# Mutations in an antibody Fv modelled against ribosomal protein bS20

The target was small ribosomal subunit protein bS20, with the sequence: MPNIKSAIKRTKTNNERRVHNATIKSAMRTAIKQVEASVANNEADKAKTALTEAAKRIDKAVKTGLVHKNTAARYKSRLAKKVNGLSA

The starting Fv, numbered sequentially along each chain, was: VH: EVQLVESGPALVKPTQTLTLTCSFSGFSLSADFIEVSWIRQPPGKALEWLALILLGLDSDYITYSSSLKTRLTISKDTSKSQVVLTMTNMDPVDTATYYCARIDGGDPDKPEGLDLWGRGTLVTVSS VL: QPVLTQPPSASGTPGQRVTISCSGSSSNIGTYGASWYQQVPGTAPKLLIYGNDQRPSGVPDRFSGSKSATSASLAISGLQSEDEADYYCAADDDSPGSAVVFGGGTKLTVL

Predicted structure:
């Protein structure tokens, strides 16, 4: 079978985009899990730090088109409410 | 093919609790950031949003219409691909067609809006 | 007394351009933008416009939307008889608990 360079290149570029997007989503998932773990363990200072990191990762997911803006806003509001409940 | 179907009783007596089920096919409730809303419409009247559940990664985000929140509970059953709405203390003024509808908040190729609606289910509360 | 205010009715003749207004506030349309839904009598609503001015696949380009400050507008050019329906604007709302709000609806009659 002839090896068509352009077909191979398109396949690699599509795969690199899929891996890059999965990396952004994975970082977002990890940051959100840290917020929820810190809240579950009643660790207020850790939860506040984790919330800041999660907001950054969620915002990056919005900028790259992986999460819709209003969906992201609702999720950040939920996380903030959970963290603020520790301070009450 | 992606579908939502509402199911529940067509007739409910005053003071009873209504339980409605939104059944999904063609997509997964385990997908990130699926948002499901319940909306009702009394005969000849406007649409009224009731509740939503945003299906998250480890836990879900839930919110209710402020005027009805003491009467509403929304939950999910991912093993059955269902979202369930419970509304307590039904009254004849709650007679309406009840819809479930979805936003796919985690798919950039989908609209940021309720692009998929069930056909609706009419619930009549007897007088 | 819906949070979003629409005229209760609108009318036009085939071929004309009709607009439907939706008045909101900074807590809803001003922050989150607006969407529009078409409801043919006896059917479920259908998403017509999202993100103020975006059309989902399958919606003709004679439907257009816009936003100015805290208000939204739906325009239908080249009006057709099948456009006779109820039209609802909707938005997310910051007031108690990130609610979703709908307008009261506009019944469009094609004369």
């Amino acid at each position: 079978m002839p090896n068509i360079k352009s077909a191979i290149k398109r396949t690699k570029t599509n795969n690199e985009r899929r891996v890059h997007n999965a990396t952004i989503k994975s970082a977002m998932r990890t940051a959100i899990k840290q917020v929820e773990a810190s809240v579950a363990n009643n660790e207020a200072d850790k939860a506040k730090t984790a919330l800041t990191e999660a907001a950054k990762r969620i915002d990056k997911a919005v900028k790259t088109g992986l999460v819709h803006k209003n969906t992201a806003a609702r999720y950040k509001s939920r996380l903030a409410k959970k963290v603020n409940g520790l301070s009450a | 093919e992606v579908q939502l179907v509402e199911s529940g009783p067509a007739l409910v007596k005053p003071t009873q609790t209504l339980t409605l089920t939104c059944s999904f096919s063609g997509f997964s409730l385990s997908a990130d950031f699926i948002e499901v809303s319940w909306i009702r419409q009394p005969p000849g009247k406007a649409l009224e949003w009731l509740a939503l559940i945003l299906l998250g990664l480890d836990s879900d985000y839930i919110t209710y219409s402020s005027s009805l929140k003491t009467r509403l509970t929304i939950s999910k059953d991912t093993s059955k691909s269902q979202v369930v709405l419970t509304m307590t203390n039904m009254d004849p003024v709650d007679t309406a067609t009840y819809y479930c509808a979805r936003i796919d908040g985690g798919d950039p190729d989908k609209p940021e809006g309720l692009d998929l609606w069930g056909r609706g289910t009419l619930v009549t509360v007897s007088s | 007394q819906p949070v979003l205010t629409q005229p209760p009715s609108a009318s036009g003749t085939p071929g004309q351009r009709v607009t439907i207004s939706c008045s909101g506030s900074s807590s809803n349309i001003g922050t989150y933008g607006a969407s529009w839904y078409q409801q043919v009598p006896g059917t479920a609503p259908k998403l017509l416009i999202y993100g103020n001015d975006q059309r989902p696949s399958g919606v003709p380009d004679r439907f257009s939307g816009s936003k100015s400050a805290t208000s939204a507008s739906l325009a239908i050019s080249g009006l057709q008889s099948e456009d006779e329906a109820d039209y609802y604007c909707a938005a997310d709302d910051d007031s108690p608990g990130s609610a979703v709000v709908f307008g009261g609806g506009t019944k469009l009659t094609v004369l």

All structures and binding effects described here were predicted by computation, and none was measured.

## VH Tyr61 to Gln and VH Asp109 to Asn

VH Tyr61, in CDR-H2, lay against target Arg74 and Arg78, while VH Asp109, in CDR-H3, had no lasting contact. Relative to the starting design, the double mutant was predicted to bind better, and it became the baseline. Gln61 rested on target Tyr75 and Arg78, and VH Gly56 gained a backbone hydrogen bond to Tyr75. Asn109 still made no steady contact, so a better fit of CDR-H2 was the likelier explanation.

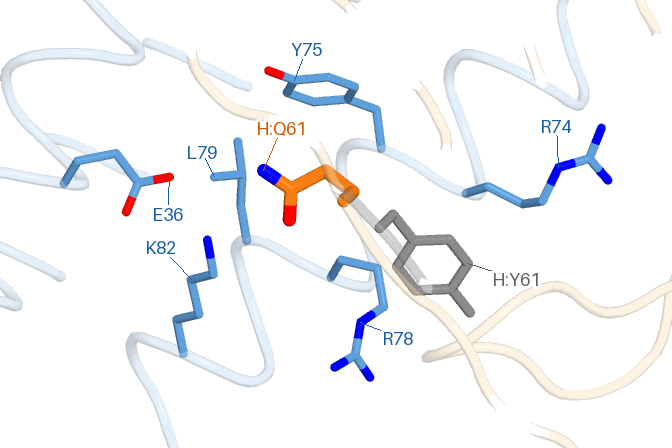
VH Tyr61 to Gln near target Arg74, Tyr75 and Arg78, with the old side chain gray, the new one orange and target residues blue. These views use one predicted model apiece and draw its polar contacts as dashes; only those that persist from model to model count as bonds in the text.

## VH Asp32 to Ile and VH Glu35 to Tyr

In CDR-H1, Asp32 formed salt bridges with target Lys25 and Arg29, and Glu35 formed one with Arg74. Predicted binding worsened greatly with these mutations, and the baseline stood. Ile32 only grazed Arg29, while Tyr35 packed against target Thr71 and Arg74. Neutral packing apparently could not replace charge pairing on this basic surface.

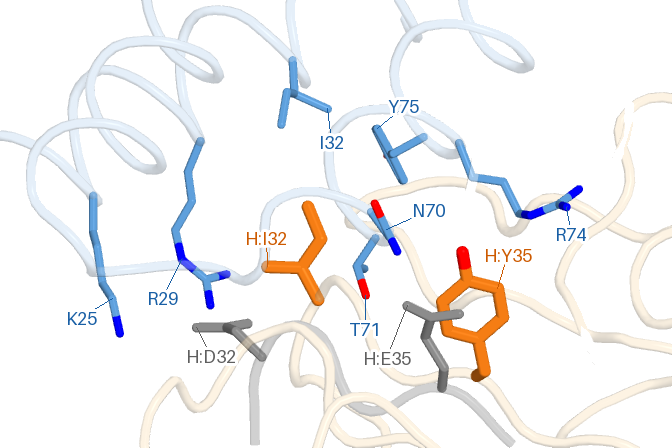
VH Asp32 to Ile and Glu35 to Tyr, with target Lys25, Arg29, Thr71 and Arg74.

## VH Ser59 to Asp and VH Gly105 to Ala

VH Ser59 hydrogen-bonded to target Glu36 and Tyr75, and VH Gly105 made a main-chain hydrogen bond with target His68. The computed effect on binding, judged against the baseline, was a reduction. Ala105 kept its bond and added packing on His68 and Thr71, but Asp59 lost both partners and merely brushed target Lys33. Repulsion from Glu36 may have been responsible, although VH Phe33 also lost contact with Thr71 and Tyr75.

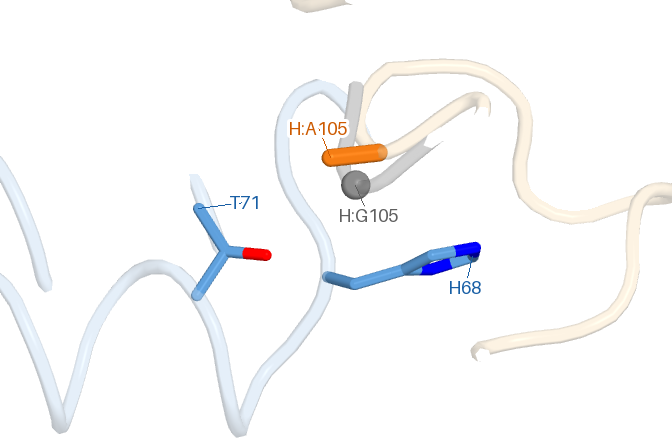
VH Gly105 to Ala, with target His68 and Thr71.

## VH Gly105 to Leu and VL Gly97 to Phe

VH Gly105 held the main chain of target His68, whereas VL Gly97, in CDR-L3, made no steady contact. Modelling suggested much poorer binding to the target, and the design was set aside. No reliable bound arrangement emerged. Bulky replacements for glycine can crowd an interface or distort a loop, and either mutation could have done so.

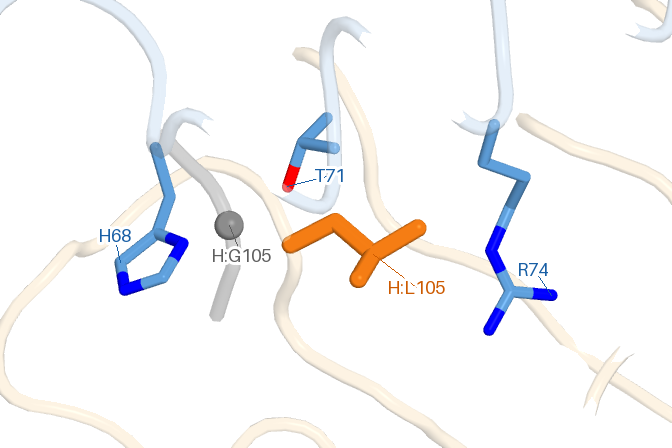
VH Gly105 to Leu, with target His68, Thr71 and Arg74.

## VH Leu55 to Lys and VH Glu112 to Thr

VH Leu55 had no regular target partner, while VH Glu112 lay on target His68 and Asn70 and hydrogen-bonded to the backbone of Asn70 and Thr71. Relative to the baseline, this design was predicted to bind worse. Thr112 retained the packing but lost the hydrogen bonds, perhaps for lack of reach. Lys55 made no steady contact, though it added positive charge near a basic target.

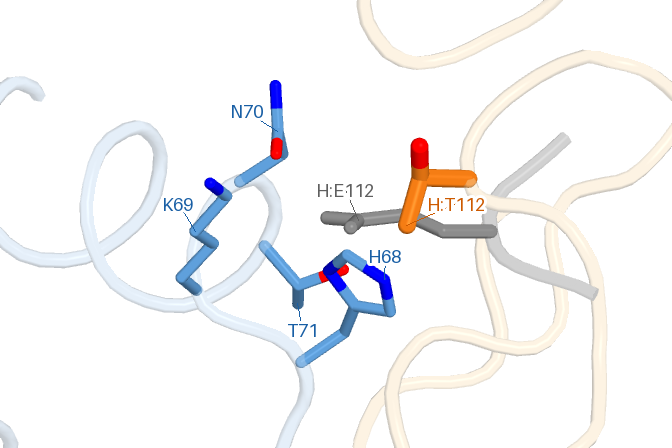
VH Glu112 to Thr, with target His68, Lys69, Asn70 and Thr71.

## VH Leu52 to Ile and VH Lys110 to Leu

VH Leu52 did not consistently touch the target, and VH Lys110 made a backbone hydrogen bond to target His68. With both mutations, predicted binding worsened. Ile52 likewise stayed out of contact and Leu110 kept the bond, so the contacts did not explain the result.

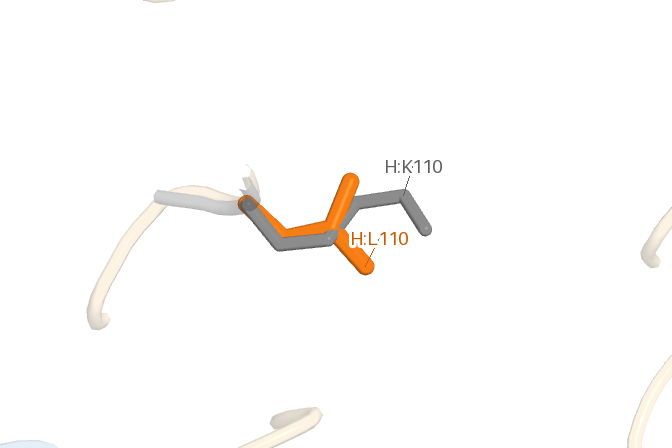
VH Lys110 to Leu, with no target residue near enough to be drawn.

## VH Ile103 to Tyr and VH Gly106 to Met

In CDR-H3, Ile103 skimmed target Thr71 and Arg74, and Gly106 skimmed Leu66 and Val67. The modelled effect was a reduction in binding, so the baseline was kept. Tyr103 hydrogen-bonded to Thr71 and Arg74, and Met106 covered target Met28, Val67, Thr71 and Tyr75. However, the Fv shifted, and VH Phe33 lost Met28, Val67 and Thr71. Methionine seemed to have competed for a patch that was already well filled.

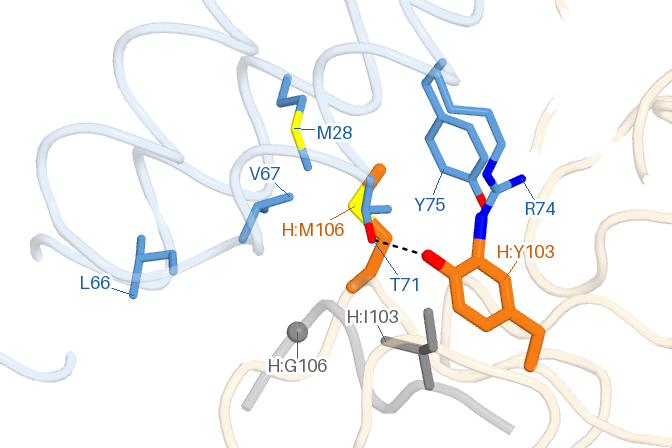
VH Ile103 to Tyr and Gly106 to Met, with target Met28, Val67, Thr71, Arg74 and Tyr75.

## VH Gln61 to Tyr

This mutation restored the original residue where VH Gln61 rested on target Tyr75 and Arg78. Modelling suggested poorer binding, and glutamine was retained. Tyr61 reached further, adding packing on target Leu79 and Lys82 and a hydrogen bond to Glu36, but VH Gly56, Leu57 and Ser59 each lost a contact. The ring probably unsettled the rest of CDR-H2. Because VH Asn109 was unchanged, this design isolated a benefit of Gln61.

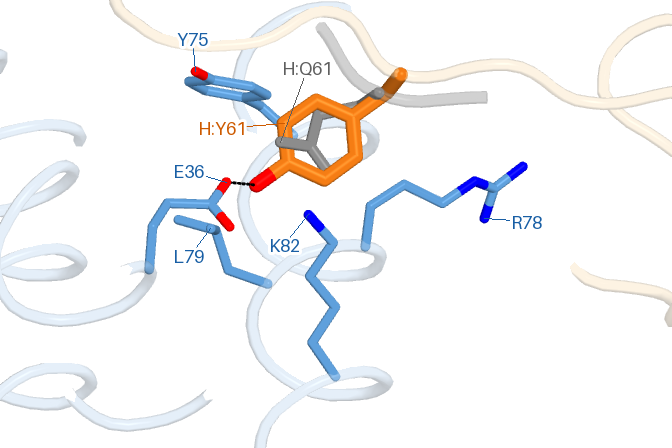
VH Gln61 to Tyr, with target Glu36, Tyr75, Arg78, Leu79 and Lys82.

## VH Phe33 to His and VH Leu54 to Pro

VH Phe33 sat on target Met28, Val67, Thr71 and Tyr75, and VH Leu54 on Thr71, Arg74 and Tyr75. Relative to the baseline, the design was expected to bind far worse. It could not be placed on the target with confidence. A more polar ring and a backbone-restricting proline may together have undone the main hydrophobic contact.

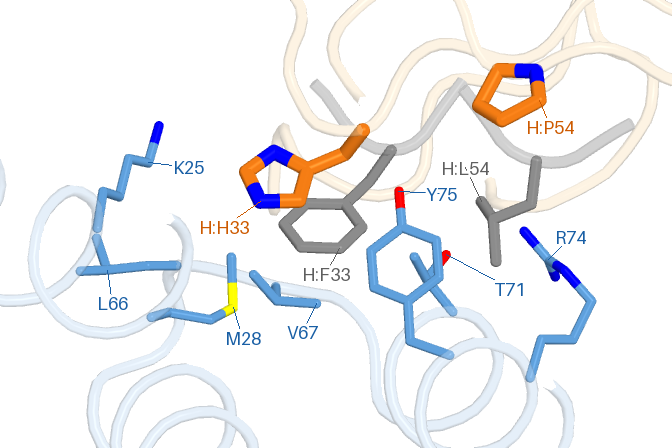
VH Phe33 to His and Leu54 to Pro, with target Met28, Val67, Thr71, Arg74 and Tyr75.

## VH Gln61 to Tyr and VL Tyr32 to Glu

VH Gln61 contacted target Tyr75 and Arg78, while VL Tyr32, in CDR-L1, packed against target Asn70 and made a backbone hydrogen bond to it. Predicted binding worsened sharply, and the baseline remained. The model gave no dependable complex. Since Tyr61 alone had cost less, VL Glu32 probably added to the damage, despite a charge that might seem suited to this target.

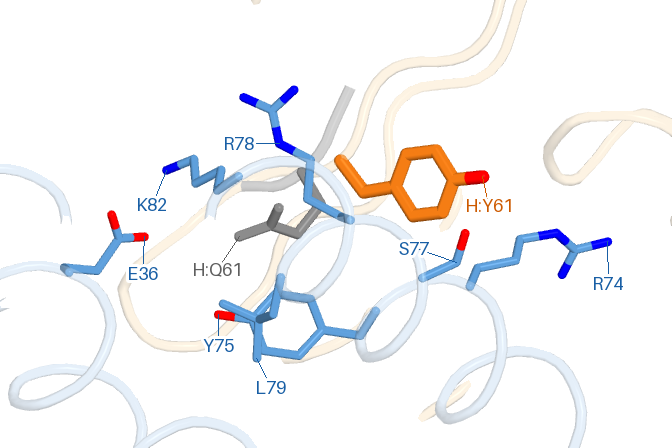
VH Gln61 to Tyr, with target Glu36, Arg74, Tyr75 and Arg78.

## VH Leu52 to Trp

VH Leu52, in CDR-H2, had no steady contact with the target. The computed effect of tryptophan on binding was an improvement, and this design became the baseline. Trp52 packed against target Arg74 and Arg78, although VH Leu57 lost Ile32 and VL Tyr32 lost its packing on Asn70. The indole probably spanned a gap that leucine and isoleucine could not, offering a broad aromatic face of the kind that suits arginine.

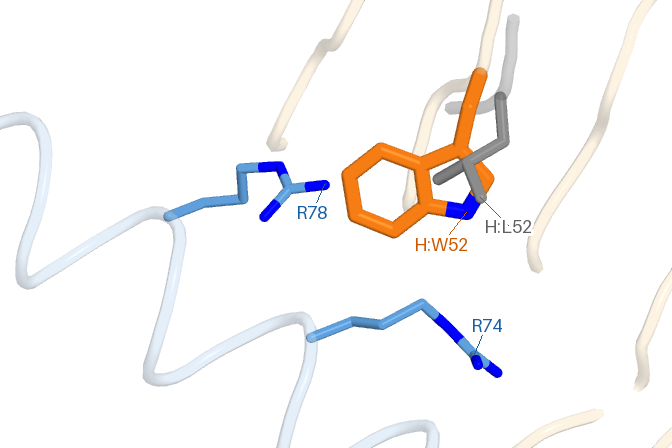
VH Leu52 to Trp, with target Arg74 and Arg78.

## VH Asp32 to Tyr and VL Asp92 to Gln

VH Asp32 formed salt bridges with target Lys25 and Arg29, and VL Asp92 with Arg74. Modelling suggested poorer binding than for the new baseline. VH Tyr32 still touched Lys25 and VL Gln92 still touched Arg74, but the salt bridges were gone. As with VH Ile32 earlier, lost charge pairing was the likely cost, though neither mutation was tested alone.

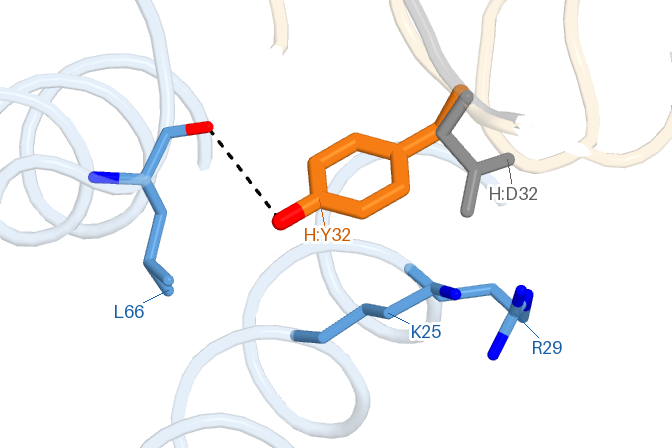
VH Asp32 to Tyr, with target Lys25, Arg29 and Leu66.

## VH Lys110 to Asp and VH Glu112 to Thr

VH Lys110 made a backbone hydrogen bond to target His68, and VH Glu112 bonded to the main chain of Lys69 and Asn70. Relative to the baseline, this design was predicted to bind worse and was not kept. Asp110 scarcely met His68. Thr112 hydrogen-bonded to Asn70 but again lost the main-chain bonds, and VH Trp52 lost Arg74. A looser hold by CDR-H3 was a plausible cause.

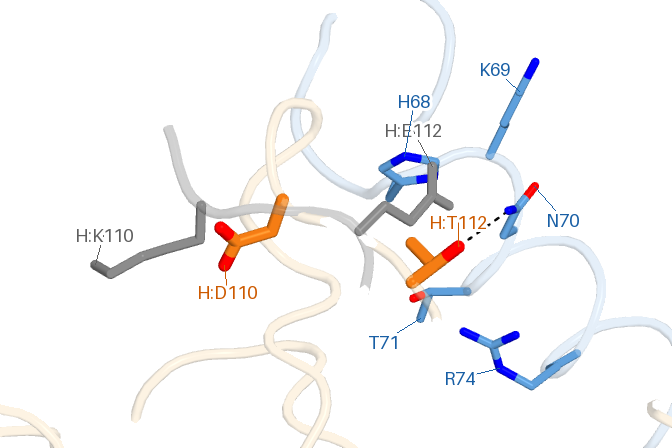
VH Lys110 to Asp and Glu112 to Thr, with target His68, Lys69 and Asn70.

## VH Phe33 to Asp

VH Phe33 covered target Met28, Val67, Thr71 and Tyr75. With aspartate there, predicted binding worsened greatly, leaving the baseline unchanged. No credible binding position was found. This single mutation, consistent with the earlier histidine design, implied that the patch needed a large nonpolar side chain, whatever the target's overall charge.

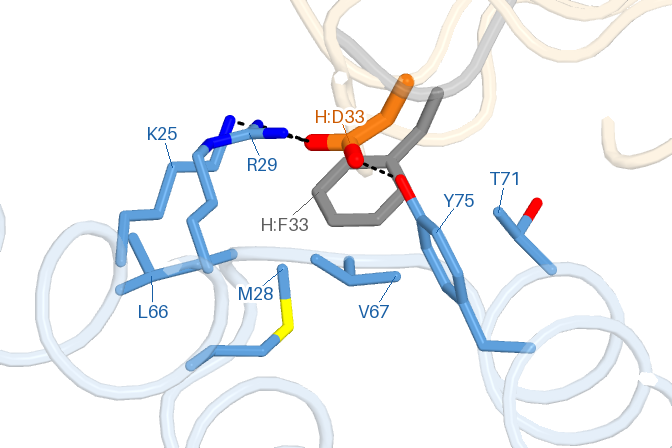
VH Phe33 to Asp, with target Met28, Val67, Thr71 and Tyr75.

## VH Leu57 to Pro and VH Pro108 to Lys

VH Leu57 lay against target Lys25, Met28 and Arg29, while VH Pro108 only grazed Gly65 and His68. The modelled effect on binding was an improvement, and both mutations were carried forward. Pro57 nestled against target Met28, Arg29, Ile32 and Tyr75, VH Asp58 gained packing on Ile32, and VH Ser59 gained a hydrogen bond to Tyr75. Salt bridges from VH Asp32 to Lys25 and Asp58 to Arg29 were lost. Lys108 remained peripheral, so proline may have seated CDR-H2 better, but its contribution was not isolated.

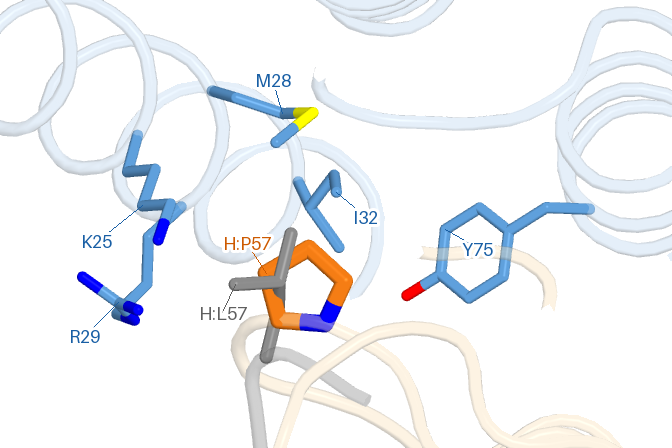
VH Leu57 to Pro, with target Lys25, Met28, Arg29, Ile32 and Tyr75.

## The resulting design and the target's preferences

The best design carried VH Trp52, Pro57, Gln61, Lys108 and Asn109, with VL unchanged. It had a confidently modelled interface and was predicted to bind far better than the starting Fv.

Its sequence was: VH: EVQLVESGPALVKPTQTLTLTCSFSGFSLSADFIEVSWIRQPPGKALEWLAWILLGPDSDQITYSSSLKTRLTISKDTSKSQVVLTMTNMDPVDTATYYCARIDGGDKNKPEGLDLWGRGTLVTVSS VL: QPVLTQPPSASGTPGQRVTISCSGSSSNIGTYGASWYQQVPGTAPKLLIYGNDQRPSGVPDRFSGSKSATSASLAISGLQSEDEADYYCAADDDSPGSAVVFGGGTKLTVL

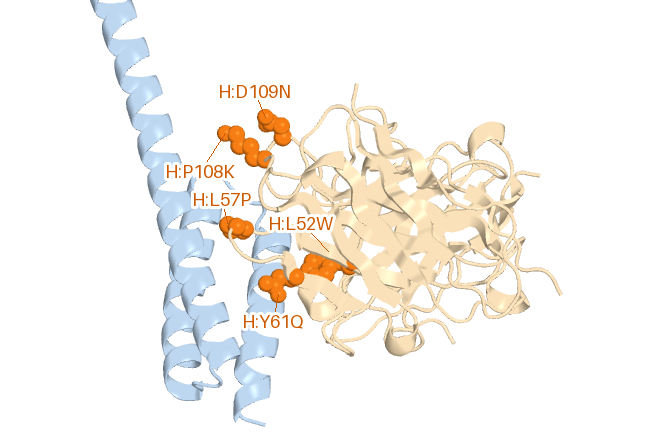
The whole final complex, with the target pale blue, the Fv pale orange and side chains differing from the start as orange spheres.

The predictions favored a nonpolar center bordered by acidic groups. VH Phe33 covered target Met28, Val67, Thr71 and Tyr75, supported by VH Leu54 and the compact Pro57. Around them, VH Asp32 paired with target Arg29, VH Asp58 with Lys33, and VH Glu35 and VL Asp92 with Arg74. A large aromatic at VH position 52 suited Arg74 and Arg78, while small or flexible neutral polar residues, VH Ser59 and Gln61, suited the region around Glu36 and Tyr75. In CDR-H3, Gly105, Asp107 and Lys110 held target His68 through backbone hydrogen bonds, and the long acidic Glu112 reached the main chain of Lys69 and Asn70.

The predictions argued most directly against aspartate at VH position 33 and tyrosine at VH position 61. On the weaker evidence of paired mutations, they also disfavored removing the salt-bridging acids, placing an acid beside target Glu36, shortening VH Glu112, replacing VL Tyr32 with glutamate and enlarging VH Gly105 or Gly106. Added contacts were a poor guide when they displaced those that already carried the interface.